# A minibinder against a PadR family transcriptional regulator

The binder covers a mostly helical surface of its target, a DNA-binding PadR family transcriptional regulator. Tyrosines, a proline and an alanine offer places for nonpolar contact, while lysines, a glutamate, a serine and a threonine offer polar partners. All structures and binding effects described here are computed, and none is measured.

Target sequence: MISMKKTPPYRQQEPLDSDKPRPAAMGGKEHCLGGRKHRRERMFDSADIRLLIMHFLAQGPAHGYELIKAIQELSKGEYTPSASIVYPNLTFLEEQGMASPVYDGAGKKQYRLTEEGQSLLDVQRGNLNGIIDRLYSMAILSNNRSIPEMQRAINNIRTALNLRLAKGKISQQALYNIIDALDNAAKEIERS

Starting binder, 64 residues: SLIERSYKDVALFYEGVRDTEDRDMLRALRDFYNEFLDEFGGDPNDEYVRAAREMRRRVNRRLA

Here is the predicted structure of the unmutated complex.
Amino acid sequence: MISMKKTPPYRQQEPLDSDKPRPAAMGGKEHCLGGRKHRRERMFDSADIRLLIMHFLAQGPAHGYELIKAIQELSKGEYTPSASIVYPNLTFLEEQGMASPVYDGAGKKQYRLTEEGQSLLDVQRGNLNGIIDRLYSMAILSNNRSIPEMQRAINNIRTALNLRLAKGKISQQALYNIIDALDNAAKEIERS
Amino acid sequence: SLIERSYKDVALFYEGVRDTEDRDMLRALRDFYNEFLDEFGGDPNDEYVRAAREMRRRVNRRLA
Repeated sequence: MISMKKTPPYRQQEPLDSDKPRPAAMGGKEHCLGGRKHRRERMFDSADIRLLIMHFLAQGPAHGYELIKAIQELSKGEYTPSASIVYPNLTFLEEQGMASPVYDGAGKKQYRLTEEGQSLLDVQRGNLNGIIDRLYSMAILSNNRSIPEMQRAINNIRTALNLRLAKGKISQQALYNIIDALDNAAKEIERS
Repeated sequence: SLIERSYKDVALFYEGVRDTEDRDMLRALRDFYNEFLDEFGGDPNDEYVRAAREMRRRVNRRLA
């Protein structure tokens, strides 16, 4: 069950507090389209990416591109990290002794997790599990929001709210009535 | 240097996927070259910039 773990007033989910993205991390992919400017896009910083990399390297040696595919598959396609994020973090892990190069049968560079890398991953297991849960939740949320009846219902309430609010300066009584309706709908949704 | 270090990352990705038929990975490779050239392409005579442009042309031909 996807919970709106959001205990603040029933409004759009607050994003996790993450670092301002590097220039490439936010940019061009979804650049400034409607809901794409929402802070939720920054759920994964470099530390998160490094934990994901180590997670997959613990399962066996891998090329950098295989790590990109593995993260994409874990999220069911909802998140594909840019190579410009993954490869510098692989280099960082190698320089820190957490990953080490090995070469496949064709001479192409792979990475394996070192004992030091495994130890760090084990210490950070709780953080890693949280990252994996967020990736999985992205896939589930996206799939459920794509149901046509769900989309229609969401659009209906959005339209009703916008039309009501556009009628002019809202009275205190109208404001309370709208808030009460939204709070009640949120309660009913949480009971589903 | 920063440009050399950044180019090594792009080159490593290229070597990993140079024989692939996976068009999503080829597009990701093109995007990586674009990002490199967006950041460093101000000096067209730089050896890494020239190399990146040549390799991007190769990737674009494969994507055509």

The binder meets this surface with its first two helices and the loop between them. Each step makes one or two swaps in the best design so far and is compared with that design.

## Helix 1 beside target Y87 and T91

Step 1 is D9→L. Binder D9 rests against target Y87 and hydrogen-bonds to target T91. The swap is predicted to destabilize the complex, and D9 stays. The variant has no reliable modelled placement on the target. Leucine is close to aspartate in size but cannot accept a hydrogen bond, so losing the link to T91 is a plausible cause.

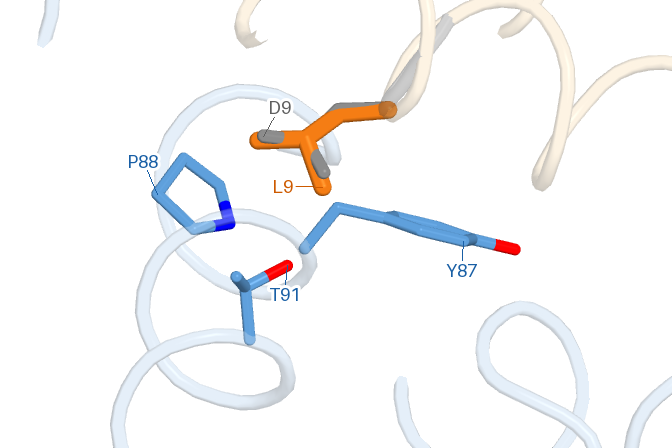
D9→L is overlaid on the earlier pose near target Y87, P88 and T91, with the old side chain gray, the new one orange and target residues blue. In every panel, a dashed line is a polar contact in that particular model; only those that persist from model to model count as bonds in the text.

Step 2, D9→L + G16→K, repeats that swap and also replaces a glycine that only grazes target Y65 and K108. The pair is expected to reduce affinity sharply and is dropped. Again the binder's placement is uncertain. The added lysine may crowd the site or be repelled by target K108 and K109, on top of the likely cost at position 9.

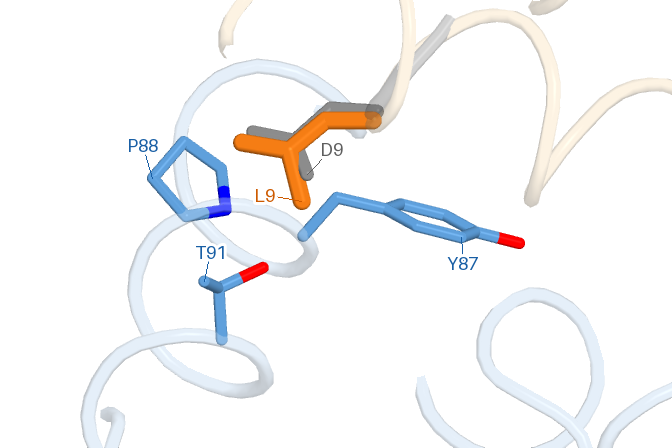
D9→L from step 2 is overlaid on the earlier pose, with target Y87, P88 and T91.

## Both helices around target Y87 and P88

Step 3 is D9→E + F32→W. D9 has its contacts with target Y87 and T91, while F32, in helix 2, lies against target A83, S84 and Y87. The variant is superior by the score and becomes the best design so far. E9 keeps the hydrogen bond to T91 and now leans on target P88. W32 touches the same residues as the phenylalanine, and binder L12 loses contact with target Y111. A longer acid and a broader ring may fill the interface better, but neither can be credited separately.

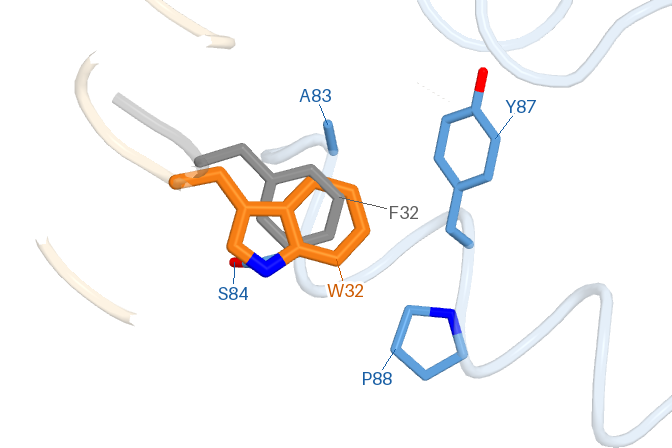
F32→W is shown with target A83, S84, Y87 and P88.

Step 4 tries E9→W + D19→Q. E9 contacts target P88 and T91, and D19, in the loop, only brushes target K108 in this design. The swaps are predicted to destabilize the complex severely, so neither is kept. No dependable binding arrangement emerges. Tryptophan puts a bulky ring where a carboxylate accepted a hydrogen bond, and glutamine removes a negative charge near a lysine. Either could contribute.

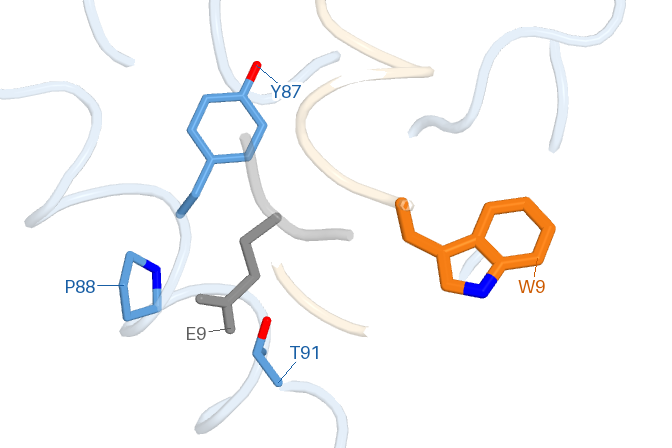
E9→W is overlaid on the earlier pose beside target Y87, P88 and T91.

## Helix 2 against target I68 and K69

In step 5, M25→F replaces a methionine that sits against target I68 in the best design so far. The result is far inferior by the score, and M25 remains. The variant cannot be placed with confidence. Methionine can bend to follow a neighboring helix, whereas a rigid ring may not fit the same space.

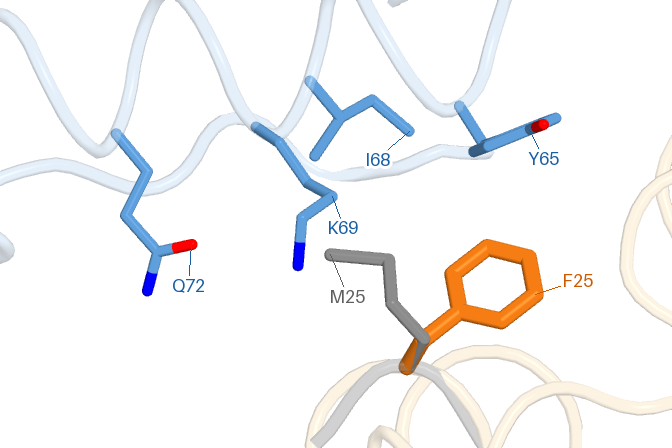
M25→F is overlaid on the earlier pose among target Y65, I68, K69 and Q72.

## Along helix 1

Step 6 combines K8→R + L12→Q. Binder K8 has no lasting contact with the target, and L12 lies against target Y87 and K109. Together the swaps are expected to enhance affinity, and both are carried forward. The binder shifts, and its Q12 touches target Y87 and Y111, forming a hydrogen bond with the latter. R8 still has no steady partner. An amide may suit this partly polar spot better than leucine, although an indirect contribution from R8 cannot be excluded.

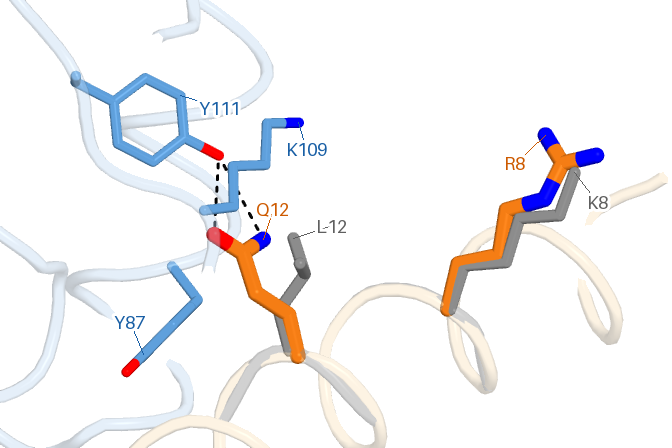
L12→Q and K8→R are shown with target Y87, K109 and Y111, with the old binder overlaid on the new pose.

Step 7 is L2→I, at a binder position with no persistent target contact. This swap is predicted to destabilize the complex greatly and is discarded. The modelled placement becomes unreliable, which the contacts do not explain.

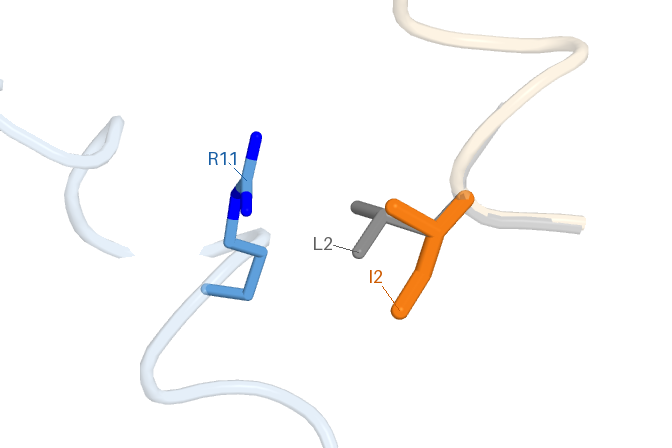
L2→I is overlaid on the earlier pose, with target R11.

Step 8, G16→D, adds a side chain where glycine just skims target Y65 and K108. It is predicted to stabilize the complex and joins the best design so far. D16 nestles against target Y65 and Y87 and hydrogen-bonds to Y87. As the binder shifts, its W32 gains contact with target P88, while its Q12 loses both the contact and the hydrogen bond with target Y111. The short acid probably fills a gap while giving the tyrosine hydroxyl a partner, and the nearby target lysines may favor its charge.

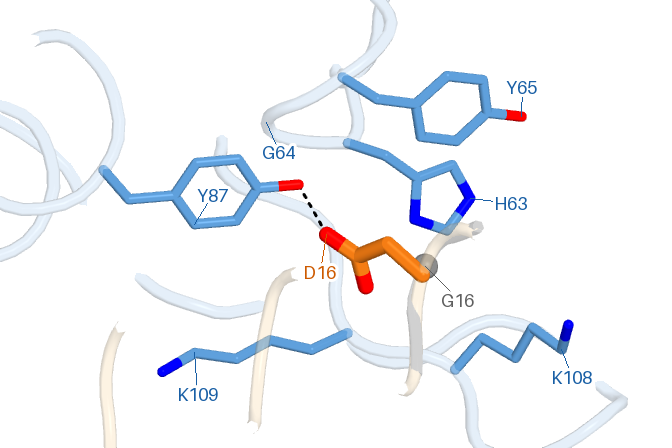
G16→D is shown among target H63, G64, Y65, Y87, K108 and K109.

Step 9 makes the swap L2→R, again at a leucine with no steady hold on the target. The variant is about level by the score, so L2 stays. The binder moves, but the arginine finds no lasting partner either, consistent with a position outside the main interface.

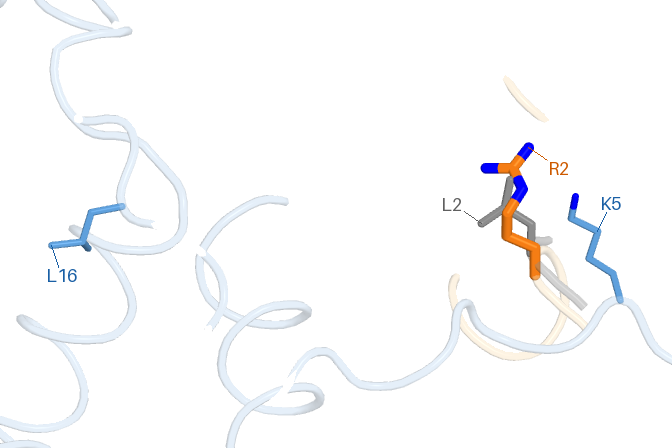
L2→R is shown with target K5 and L16.

Step 10 is D16→T, replacing the aspartate that touches target Y65 and hydrogen-bonds to Y87. A large reduction in affinity is expected, and D16 is retained. The variant has no well-defined placement. Threonine can form hydrogen bonds, but it is neutral and branches close to the backbone, so it probably cannot reproduce the aspartate's fit.

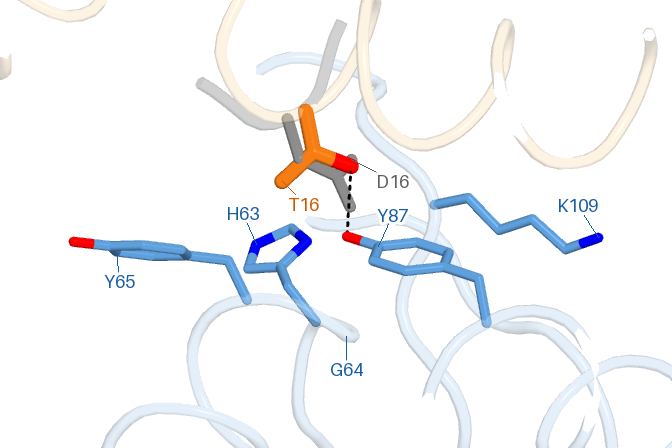
D16→T is shown with target H63, G64, Y65, Y87 and K109.

## The loop beside target K108

Step 11, D19→Y, changes a binder residue that now forms a salt bridge with target K108. The variant is inferior by the score and is set aside. The binder shifts, and Y19 makes no steady target contact. The ring apparently offers nothing to replace the lost charge pair.

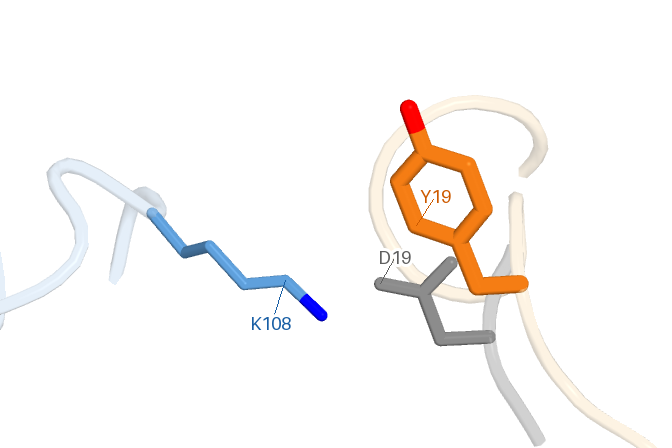
D19→Y is shown beside target K108.

## Helix 1 from target E95 to A83

Step 12 is I3→M + E9→D. Binder I3 has no regular target contact, while E9 touches target P88 and hydrogen-bonds to T91. Predicted affinity is essentially unchanged, and the best design so far stands. In a shifted pose, D9 contacts Y87 and P88 and keeps the bond to T91, while M3 remains unengaged. Either acid seems able to serve at position 9. This hints that W32 mattered more in step 3, without isolating its effect.

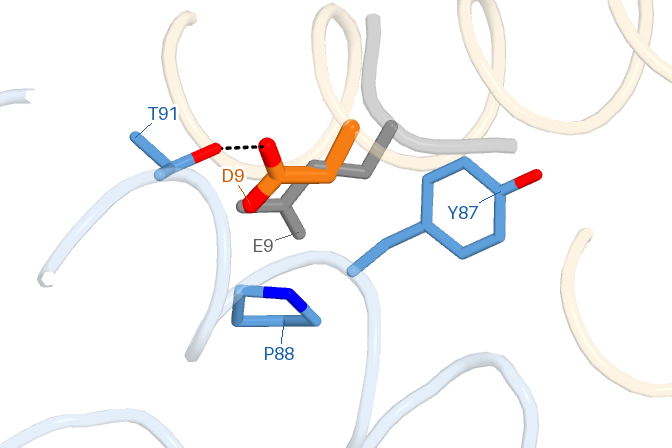
E9→D is shown with target Y87, P88 and T91.

In step 13, R5→H replaces the binder arginine that forms a salt bridge with target E95. The swap is expected to reduce affinity, so R5 is kept. The binder repositions, and H5 makes only glancing contact with E95. Histidine is shorter and usually uncharged, which likely makes it a poorer partner for the glutamate.

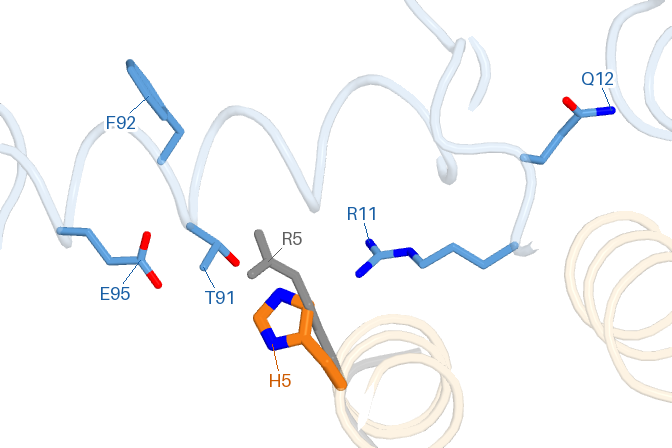
R5→H is shown with target R11, Q12, T91, F92 and E95.

Step 14 is F13→V, where the binder's phenylalanine rests on target A83 and Y87. It is predicted to destabilize the complex strongly and is not adopted. No trustworthy placement is found. Valine probably falls short of the surface the ring covers, leaving a hollow in the middle of the interface.

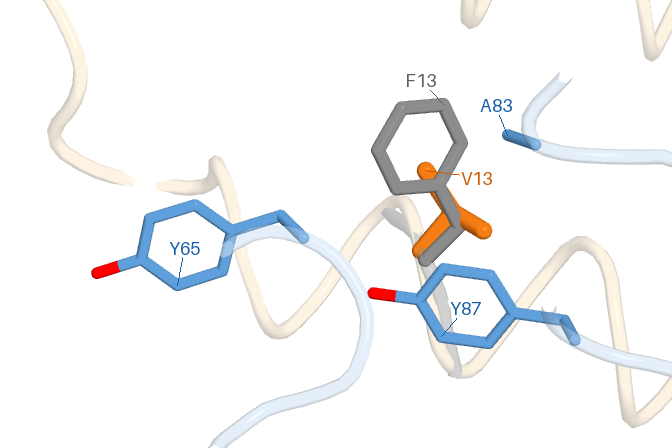
F13→V is overlaid on the earlier pose with target Y65, A83 and Y87.

## The binder's N-terminus and loop

Step 15 pairs L2→F + D19→A. L2 has no stable target contact, and D19 forms the salt bridge with target K108. This variant is inferior by the score, and both swaps are dropped. The binder shifts, F2 only brushes target Y10, and A19 has no steady partner. The lost salt bridge is the likelier cause, in line with step 11, though F2 may also play a part.

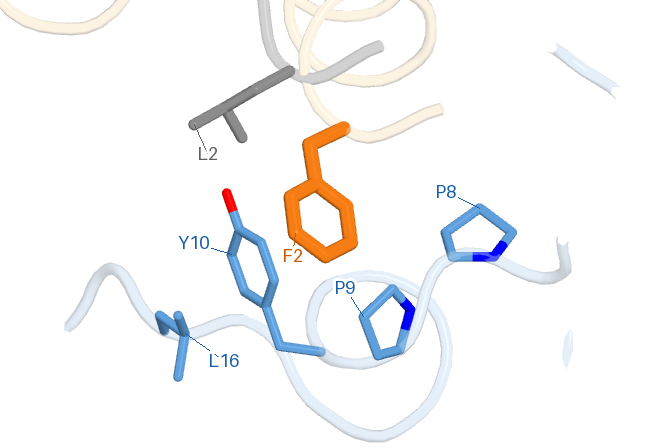
L2→F is shown with target P8, P9, Y10 and L16.

## What the target wants from a binder

The best design overall comes from step 8 and carries K8→R + D9→E + L12→Q + G16→D + F32→W. It is far superior to the start by the score, and its interface is predicted with confidence.

Final binder: SLIERSYREVAQFYEDVRDTEDRDMLRALRDWYNEFLDEFGGDPNDEYVRAAREMRRRVNRRLA

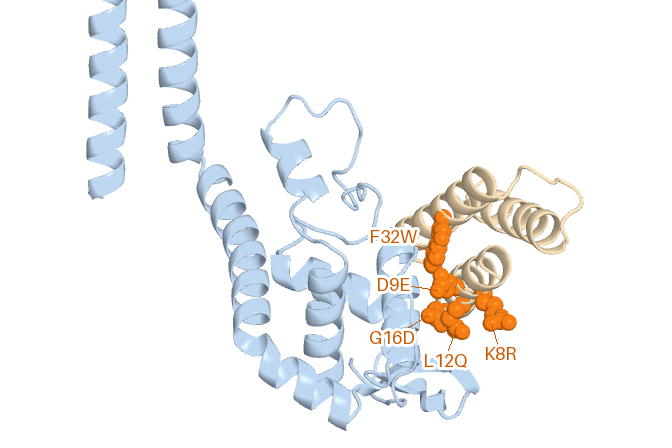
The whole final complex is shown with the target pale blue, the binder pale orange and the side chains that differ from the start as orange spheres.

The predictions favor a binder built around target Y87, with aromatic rings at binder positions 13 and 32. F13 covers target A83 and Y87, and W32 spans A83, S84, Y87 and P88. Beside them, the predictions favor aspartate at 16 to hydrogen-bond with Y87, and either acid at 9 to hydrogen-bond with target T91. Binder Q12, against target Y87 and K109, arrived together with R8, so its own value is uncertain.

Farther out, the predictions favor complementary charges: binder R5 for target E95, and binder D19 for target K108. Binder M25 and D22 meet target K69, V17 meets target Y65, and E35 hydrogen-bonds to target S84. Of these four, only M25 was varied.

The predictions argue against nonpolar side chains at 9, threonine and probably lysine at 16, a small side chain at 13, a rigid ring at 25, and removing the charge at 5 or 19. Swaps at binder positions 2 and 3 bring no predicted gain, and isoleucine at 2 carries a large, unexplained predicted cost.